Scientist: The surface in question is a stretch of Halomonas Cas2, a CRISPR-associated endonuclease, where an arginine-rich helix, several strands and a largely hydrophobic helix lie under a 71-residue minibinder.

The target sequence is: MAVTGVNWLVCYDIRDSRRLRRVHRCCRHWGMPLQRSVFACALKAEDLGVMIEELRSLMDEGEDDVRLYPIEDLANAIIQGTTRLPLMVESLIRMQQQGIVDDDREPEG

The starting binder is: MLSDKELVKEIIKFLRKYVKTKEYKKMIMEEFGLDADEDTPEEIERIIRQYAIHLSALPGDRLREIFEKAQ

This is the structural model for those sequences.
């Protein structure tokens, strides 16, 4: 159940590095990264329209691909393999398990 | 035993600390080519809010797993 709106899976394939950085920054404004070039965005209807127009202004419709899929939530997501950004917290936890950061057995402040 | 809402709050507390770390900034640069030091406080709050919304939809068992690993 969405708390503030309908959830959208926003996926993109941008062929130019400058446009890619701009599209990524736009997506960070509206959502949470799931993986490279994929965001989960909880959006009100008016905000969806604003985001779509912004993405359209940043992309090249002849070279780039931007897709938005309505989803219910992430509760049933299945995550396998070595993912970099399934959720930001899970990425940090995986780095700790690989010995990149301190052991997570101890209490944190 | 923490409730689901309490687990979300604790995970968010961890995330607020994490976004200030070298590990986060390195990940953002490597994954997106962006300098996380350029994030405004407003951008950070929007990101955290999105995490809170999506975490709140997760089953309690999943939330507990995330919380325990963030310890």
């Amino acid at each position: 159940m969405a708390v503030t709106g309908v959830n959208w899976l926003v996926c993109y394939d941008i062929r130019d590095s400058r446009r890619l950085r701009r599209v990524h920054r736009c997506c960070r404004h509206w959502g949470m990264p799931l993986q490279r070039s994929v965001f989960a965005c909880a959006l009100k209807a008016e905000d969806l329209g604003v985001m779509i127009e912004e993405l359209r202004s940043l992309m090249d419709e002849g070279e780039d691909d931007v897709r938005l899929y309505p989803i219910e939530d992430l509760a049933n997501a299945i995550i396998q393999g070595t993912t970099r950004l399934p959720l930001m917290v899970e990425s940090l936890i995986r780095m700790q398990q690989q010995g990149i950061v301190d052991d997570d057995r101890e209490p944190e402040g | 035993m923490l409730s689901d809402k309490e687990l979300v709050k604790e995970i968010i507390k961890f995330l607020r600390k994490y976004v200030k770390t070298k590990e986060y900034k390195k990940m953002i640069m490597e994954e997106f080519g962006l300098d996380a030091d350029e994030d405004t406080p407003e951008e950070i709050e929007r990101i955290i809010r999105q995490y809170a919304i999506h975490l709140s939809a997760l089953p309690g068992d999943r939330l507990r797993e995330i919380f325990e690993k963030a310890q």

Colleague: Every structure and binding outcome here comes from computation, not measurement.

Scientist: Does the binder swap E43Q tend to improve or spoil binding?

Colleague: It improves predicted binding greatly, so this mutant becomes the incumbent, the design we build on. Position 43, on helix 3, goes from grazing target R25 to grazing H29. The binder shifts, its F32 gaining target R28 and its E23 losing target M95. The faint contacts at 43 hardly explain so large a gain.

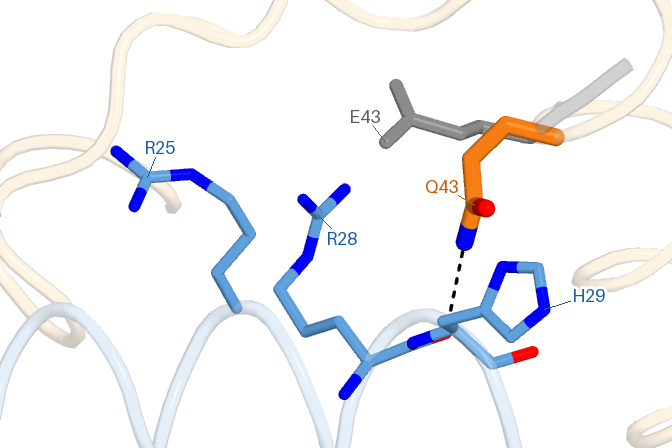
E43Q with target R25, R28 and H29, showing the old side chain in gray, the new in orange and target residues in blue. In every panel, a dashed line is a polar contact in that particular model; the text counts only contacts that most of the models share.

Scientist: Does E31Y+E38K hold the target more firmly than the incumbent does?

Colleague: No, far less firmly in the model. E31, on binder helix 2, forms salt bridges with target R36 and R84, which tyrosine only brushes. Loop position 38 loses its slight touch on target R25, and the binder moves. Removing two acids near arginines probably costs attraction.

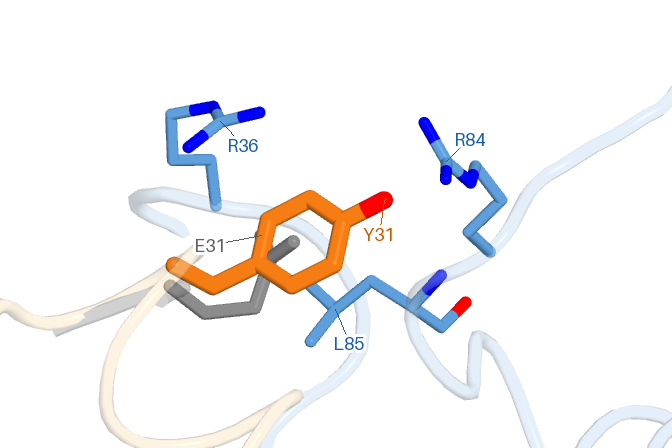
E31Y with target R36, R84 and L85.

Scientist: After F32L+A70K, does the binder attach better?

Colleague: No, it is predicted to attach far less well. In the incumbent, F32 on helix 2 nestles against target H24, R28, R36, F39 and L85, while A70 on helix 3 just reaches target I93. The mutant cannot be placed reliably, so the lost ring is only a suspect.

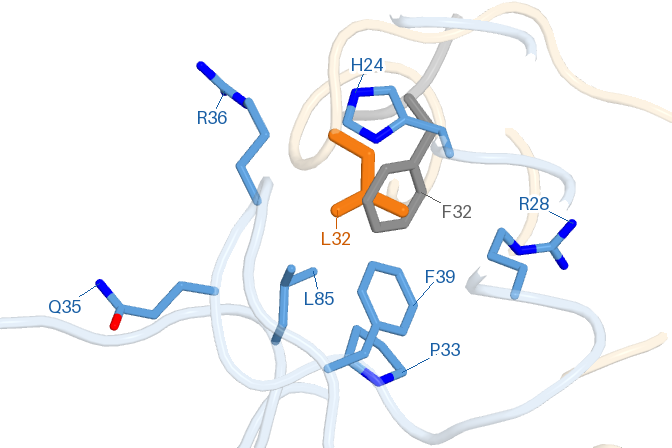
F32L laid onto the earlier pose, with target residues including H24, R28, R36, F39 and L85.

Scientist: Would F32H+I53V disrupt binding?

Colleague: Yes, predicted binding suffers badly, and no dependable arrangement emerges. Histidine makes the binder's ring at 32 smaller and more polar, while valine shortens a helix 3 side chain that rests on target A42. Either could loosen the packing.

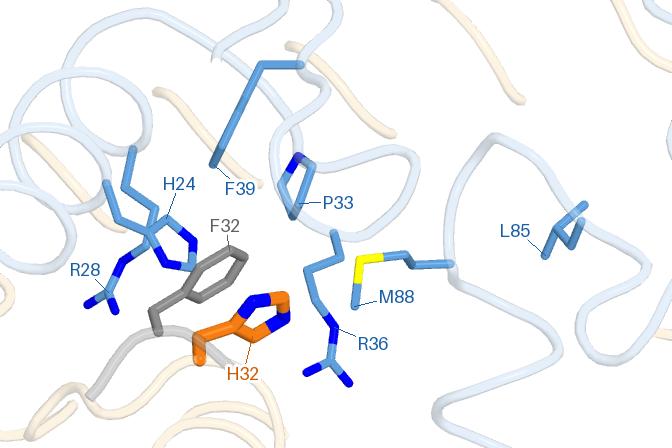
F32H among target residues including H24, R28 and F39.

Scientist: How would G33D+H54F change the interaction?

Colleague: It is expected to weaken it sharply. H54, on binder helix 3, lies against target M32, A40 and L74 and hydrogen-bonds to the A40 backbone, which a phenylalanine side chain cannot do. Replacing G33, near target R21, might also strain the binder's loop. The mutant's placement is too uncertain to tell.

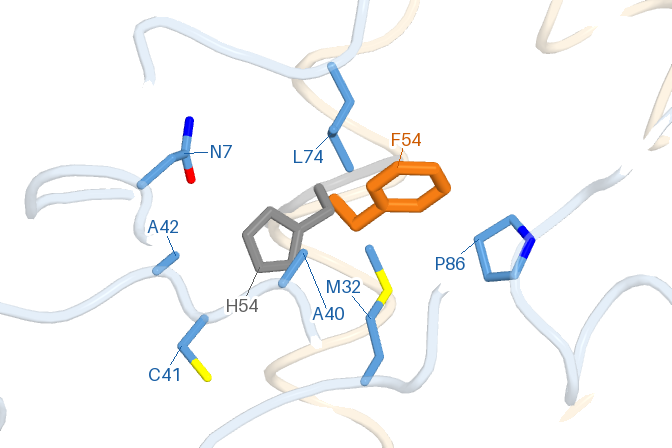
H54F with target residues including M32, A40 and L74.

Scientist: Would E23F+K69E count as affinity maturation?

Colleague: No, computed affinity erodes heavily. On binder helix 2, F23 trades a faint contact with target D104 for packing against M95 and I100. On helix 3, E69 gains a backbone hydrogen bond to target Q97. Binder F32 loses target L85, but the contacts do not clearly explain the drop.

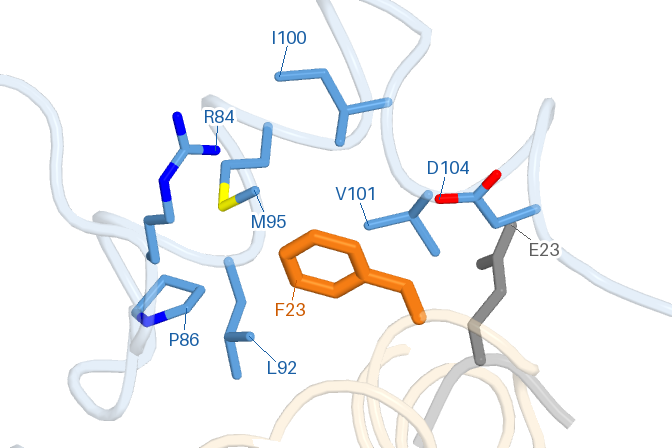
E23F with target residues including M95, I100 and D104.

Scientist: Does H54Q tend to help or harm binding?

Colleague: It seems to do neither in the prediction, so the incumbent stays. Glutamine keeps the contact with target M32 and hydrogen-bonds to N7 instead of the A40 backbone, while binder I47 picks up target R28. One polar partner may compensate for another.

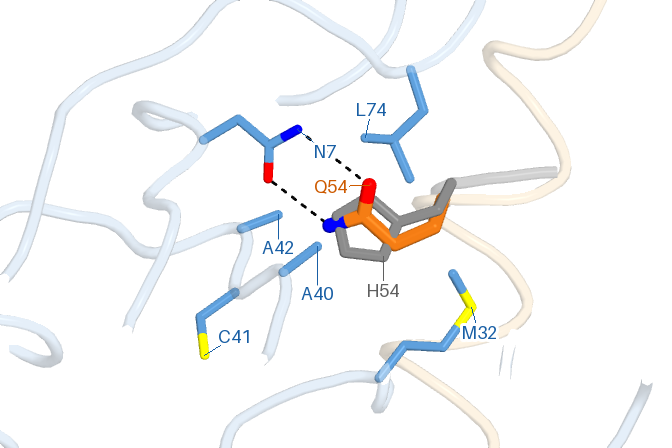
H54Q with target residues including N7, M32 and A40.

Scientist: Is the target bound more firmly with L34D+Q43S?

Colleague: No, the modelled hold is far weaker. The binder's loop residue L34 leans on target R21, H24 and R25, whereas aspartate only skims R21. Serine at 43 makes no lasting contact. The binder shifts and its F32 loses target R28 and R36, suggesting that the packing deteriorates beyond the swapped residues.

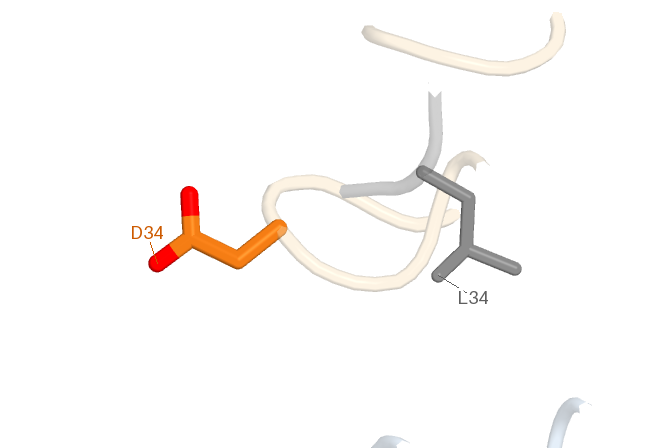
L34D, with the old binder laid onto the new pose and no target residue near enough to draw.

Scientist: Does F32P+Q43E attach better than the incumbent?

Colleague: No, predicted attachment is much poorer, with no trustworthy bound structure. Proline removes the binder's aromatic ring and may distort the end of helix 2, while Q43E undoes the earlier favorable swap. Both plausibly contribute.

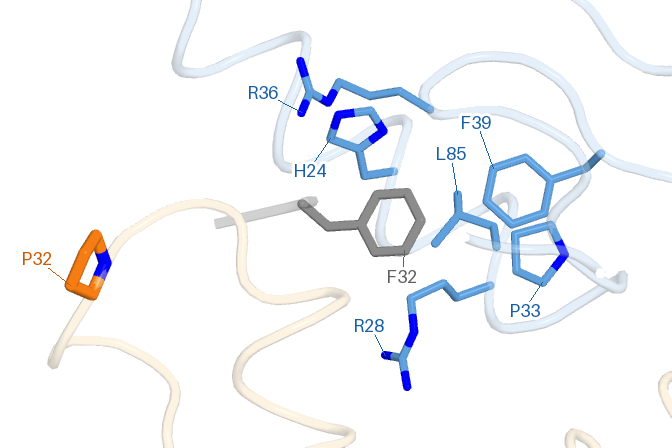
F32P laid onto the earlier pose, with target residues including H24, R28 and F39.

Scientist: Would V8E+L34Q disrupt binding?

Colleague: No, it enhances predicted binding, and both swaps enter the incumbent. Binder Q34 stays against target R25 and hydrogen-bonds to R28. As the binder resettles, its F32 and G33 gain backbone hydrogen bonds to target R25, although its E31 loses the salt bridge to target R84. Position 8, on helix 1, has no stable target contact either way, so Q34 looks the likelier contributor, but no mutant isolates it.

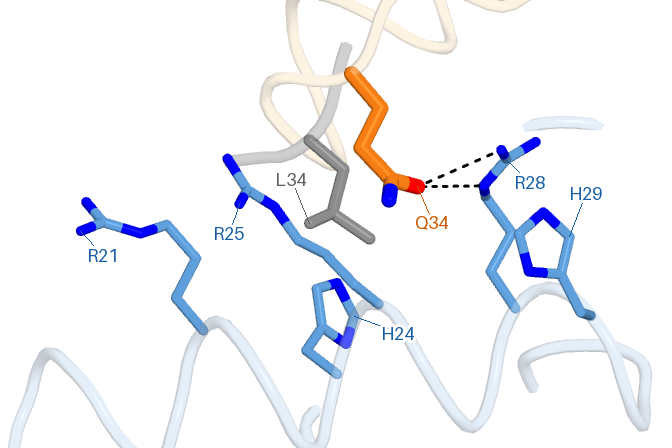
L34Q with target R21, H24, R25, R28 and H29.

Scientist: What would F67E do to the interaction?

Colleague: It would weaken it greatly, by the prediction, leaving no reliable placement. F67, on binder helix 3, only grazes target L92 and Q96, which explains little. Perhaps the ring supports the binder's own core, where a charge would be costly.

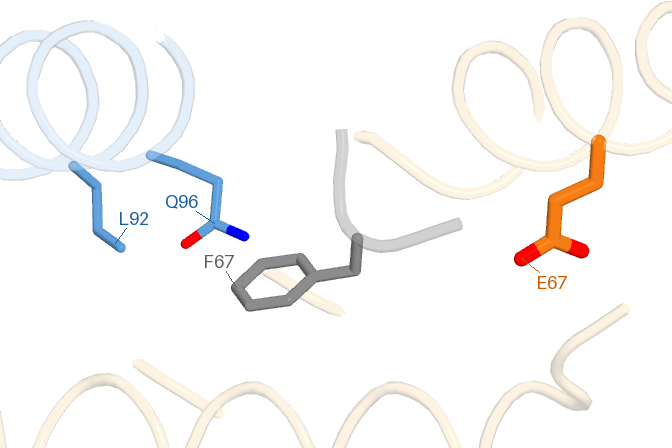
F67E laid onto the earlier pose, with target L92 and Q96.

Scientist: Does Q34I+Q43E mature affinity?

Colleague: No, expected affinity falls steeply. Binder I34 lies against target R28 and P33 but cannot make glutamine's side-chain hydrogen bond. E43 only brushes target H29, where the incumbent's Q43 now packs, and binder F32 loses target H24 and its backbone bond to R25. New contacts elsewhere apparently fail to compensate.

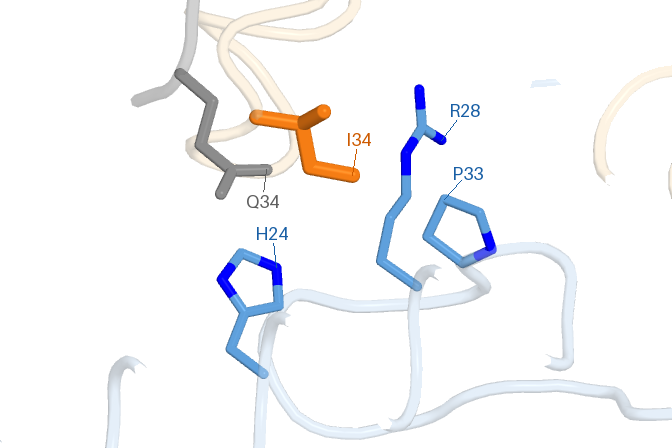
Q34I with target H24, R28 and P33, the old binder laid onto the new pose.

Scientist: Does R62K+F67L improve binding or spoil it?

Colleague: It tends to spoil predicted binding. On binder helix 3, R62 rests against target I93 and F67 lightly touches target L92 and Q96. Neither replacement keeps a steady contact. Charge and hydrophobic character are conserved, so reach and shape may matter.

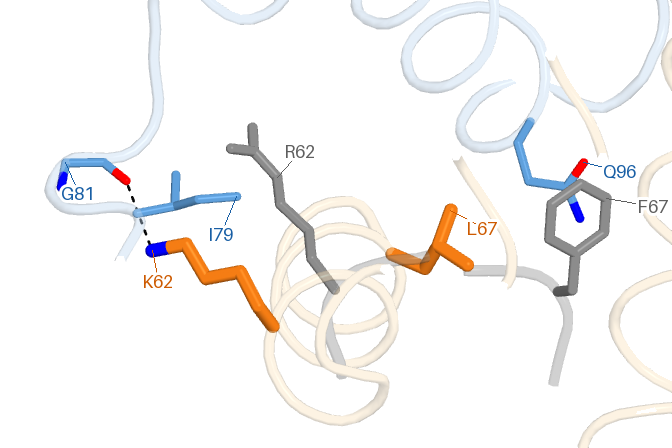
R62K+F67L with target I79, G81 and Q96, the old binder laid onto the new pose.

Scientist: Does I28R+Q43D leave the target more firmly bound?

Colleague: No, much less firmly in the model, and the arrangement is uncertain. The binder's I28, on helix 2, sits against the target's R28, so an arginine there could bring like charges together. Aspartate also shortens binder position 43 and makes it acidic again, beside target H29.

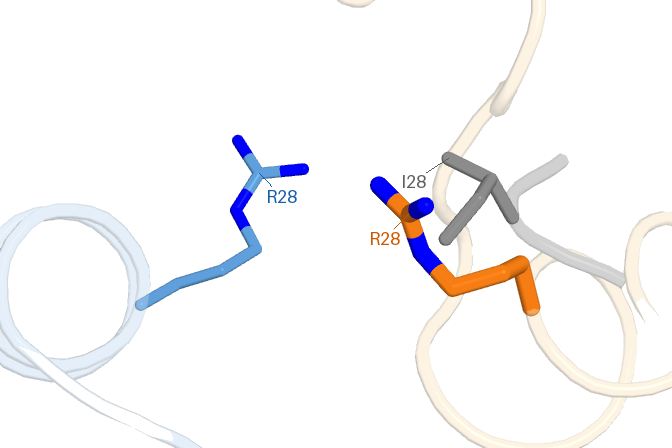
The binder's I28R with the target's R28.

Scientist: With Q50Y, does the binder attach better than before?

Colleague: No, it is computed to attach far less well. Q50, on binder helix 3, fits against target W30, G31, C41 and A42 and hydrogen-bonds to the A42 backbone. Tyrosine is probably too bulky to reproduce that fit, though there is no dependable mutant structure to show it.

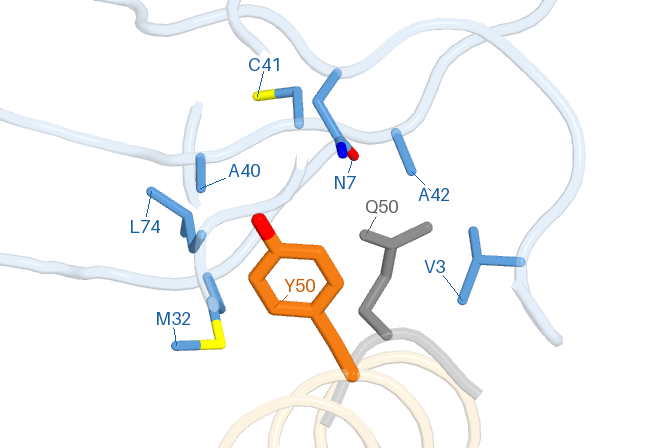
Q50Y with target residues including M32, C41 and A42.

Scientist: Would L15M+E23P disturb binding?

Colleague: Yes, modelled binding is severely disrupted. Position 15, on binder helix 1, loses light contacts with target M88 and L92, while position 23 gives up target M95 and merely grazes L92. The binder moves, and its F32 and G33 lose their backbone bonds to target R25. Proline may reposition helix 2, but the swaps are not separated.

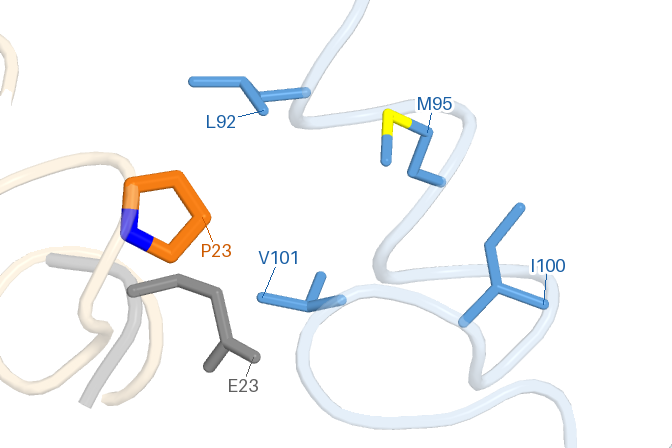
E23P with target L92, M95, I100 and V101.

Scientist: How would F32Y+P59M alter the interaction?

Colleague: It is predicted to strengthen it, and this mutant becomes the incumbent. Binder Y32 keeps target H24, R28 and the backbone bond to R25, and adds packing against R25. On helix 3, position 59 leaves target A75 and A77 for L85 and V89, hydrophobic partners that suit methionine. Binder E23 also gains a hydrogen bond to target S91 and a salt bridge with R94. Either swap, or both, could be responsible.

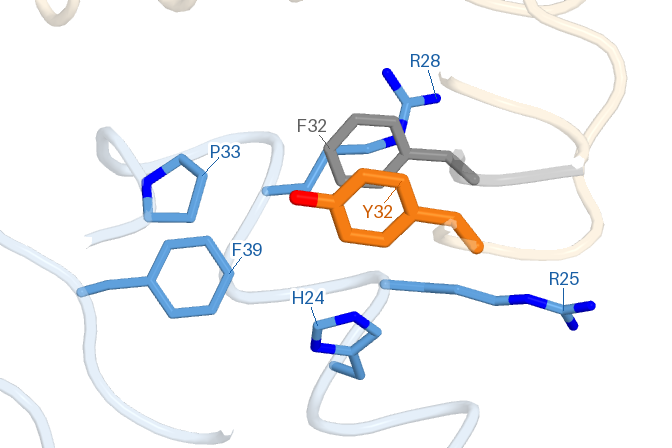
F32Y with target H24, R25, R28, P33 and F39.

Scientist: Which design is best overall?

Colleague: The one carrying V8E+F32Y+L34Q+E43Q+P59M, which is predicted to bind far better than the start, with a confidently modelled interface.

Its sequence is: MLSDKELEKEIIKFLRKYVKTKEYKKMIMEEYGQDADEDTPEQIERIIRQYAIHLSALMGDRLREIFEKAQ

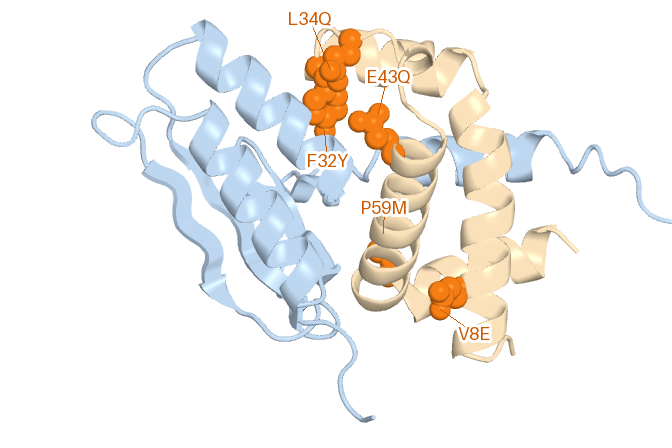
The whole final complex, with the target pale blue, the binder pale orange and side chains that differ from the start as orange spheres.

Scientist: What does this target want from a binder?

Colleague: Along the target's H24, R25, R28 and H29, the predictions favor a six-membered aromatic ring at binder position 32, glutamines at 34 and 43, and D39 paired with target R28. Of the retained swaps, only E43Q shows its benefit alone. Over the target's strands, they favor hydrogen-bonding side chains: glutamine at binder position 50, and histidine or glutamine at 54. The target's hydrophobic stretch from L85 to I93 is covered by nonpolar binder residues, including F14, L55, M59, I66 and F67.

The predictions argue against glutamate at binder position 43 or 67 and tyrosine at 50. Less certainly, because the evidence comes from paired swaps, they discourage leucine, histidine or proline at 32, aspartate or isoleucine at 34, phenylalanine at 54, and new positive charges facing the target's arginines.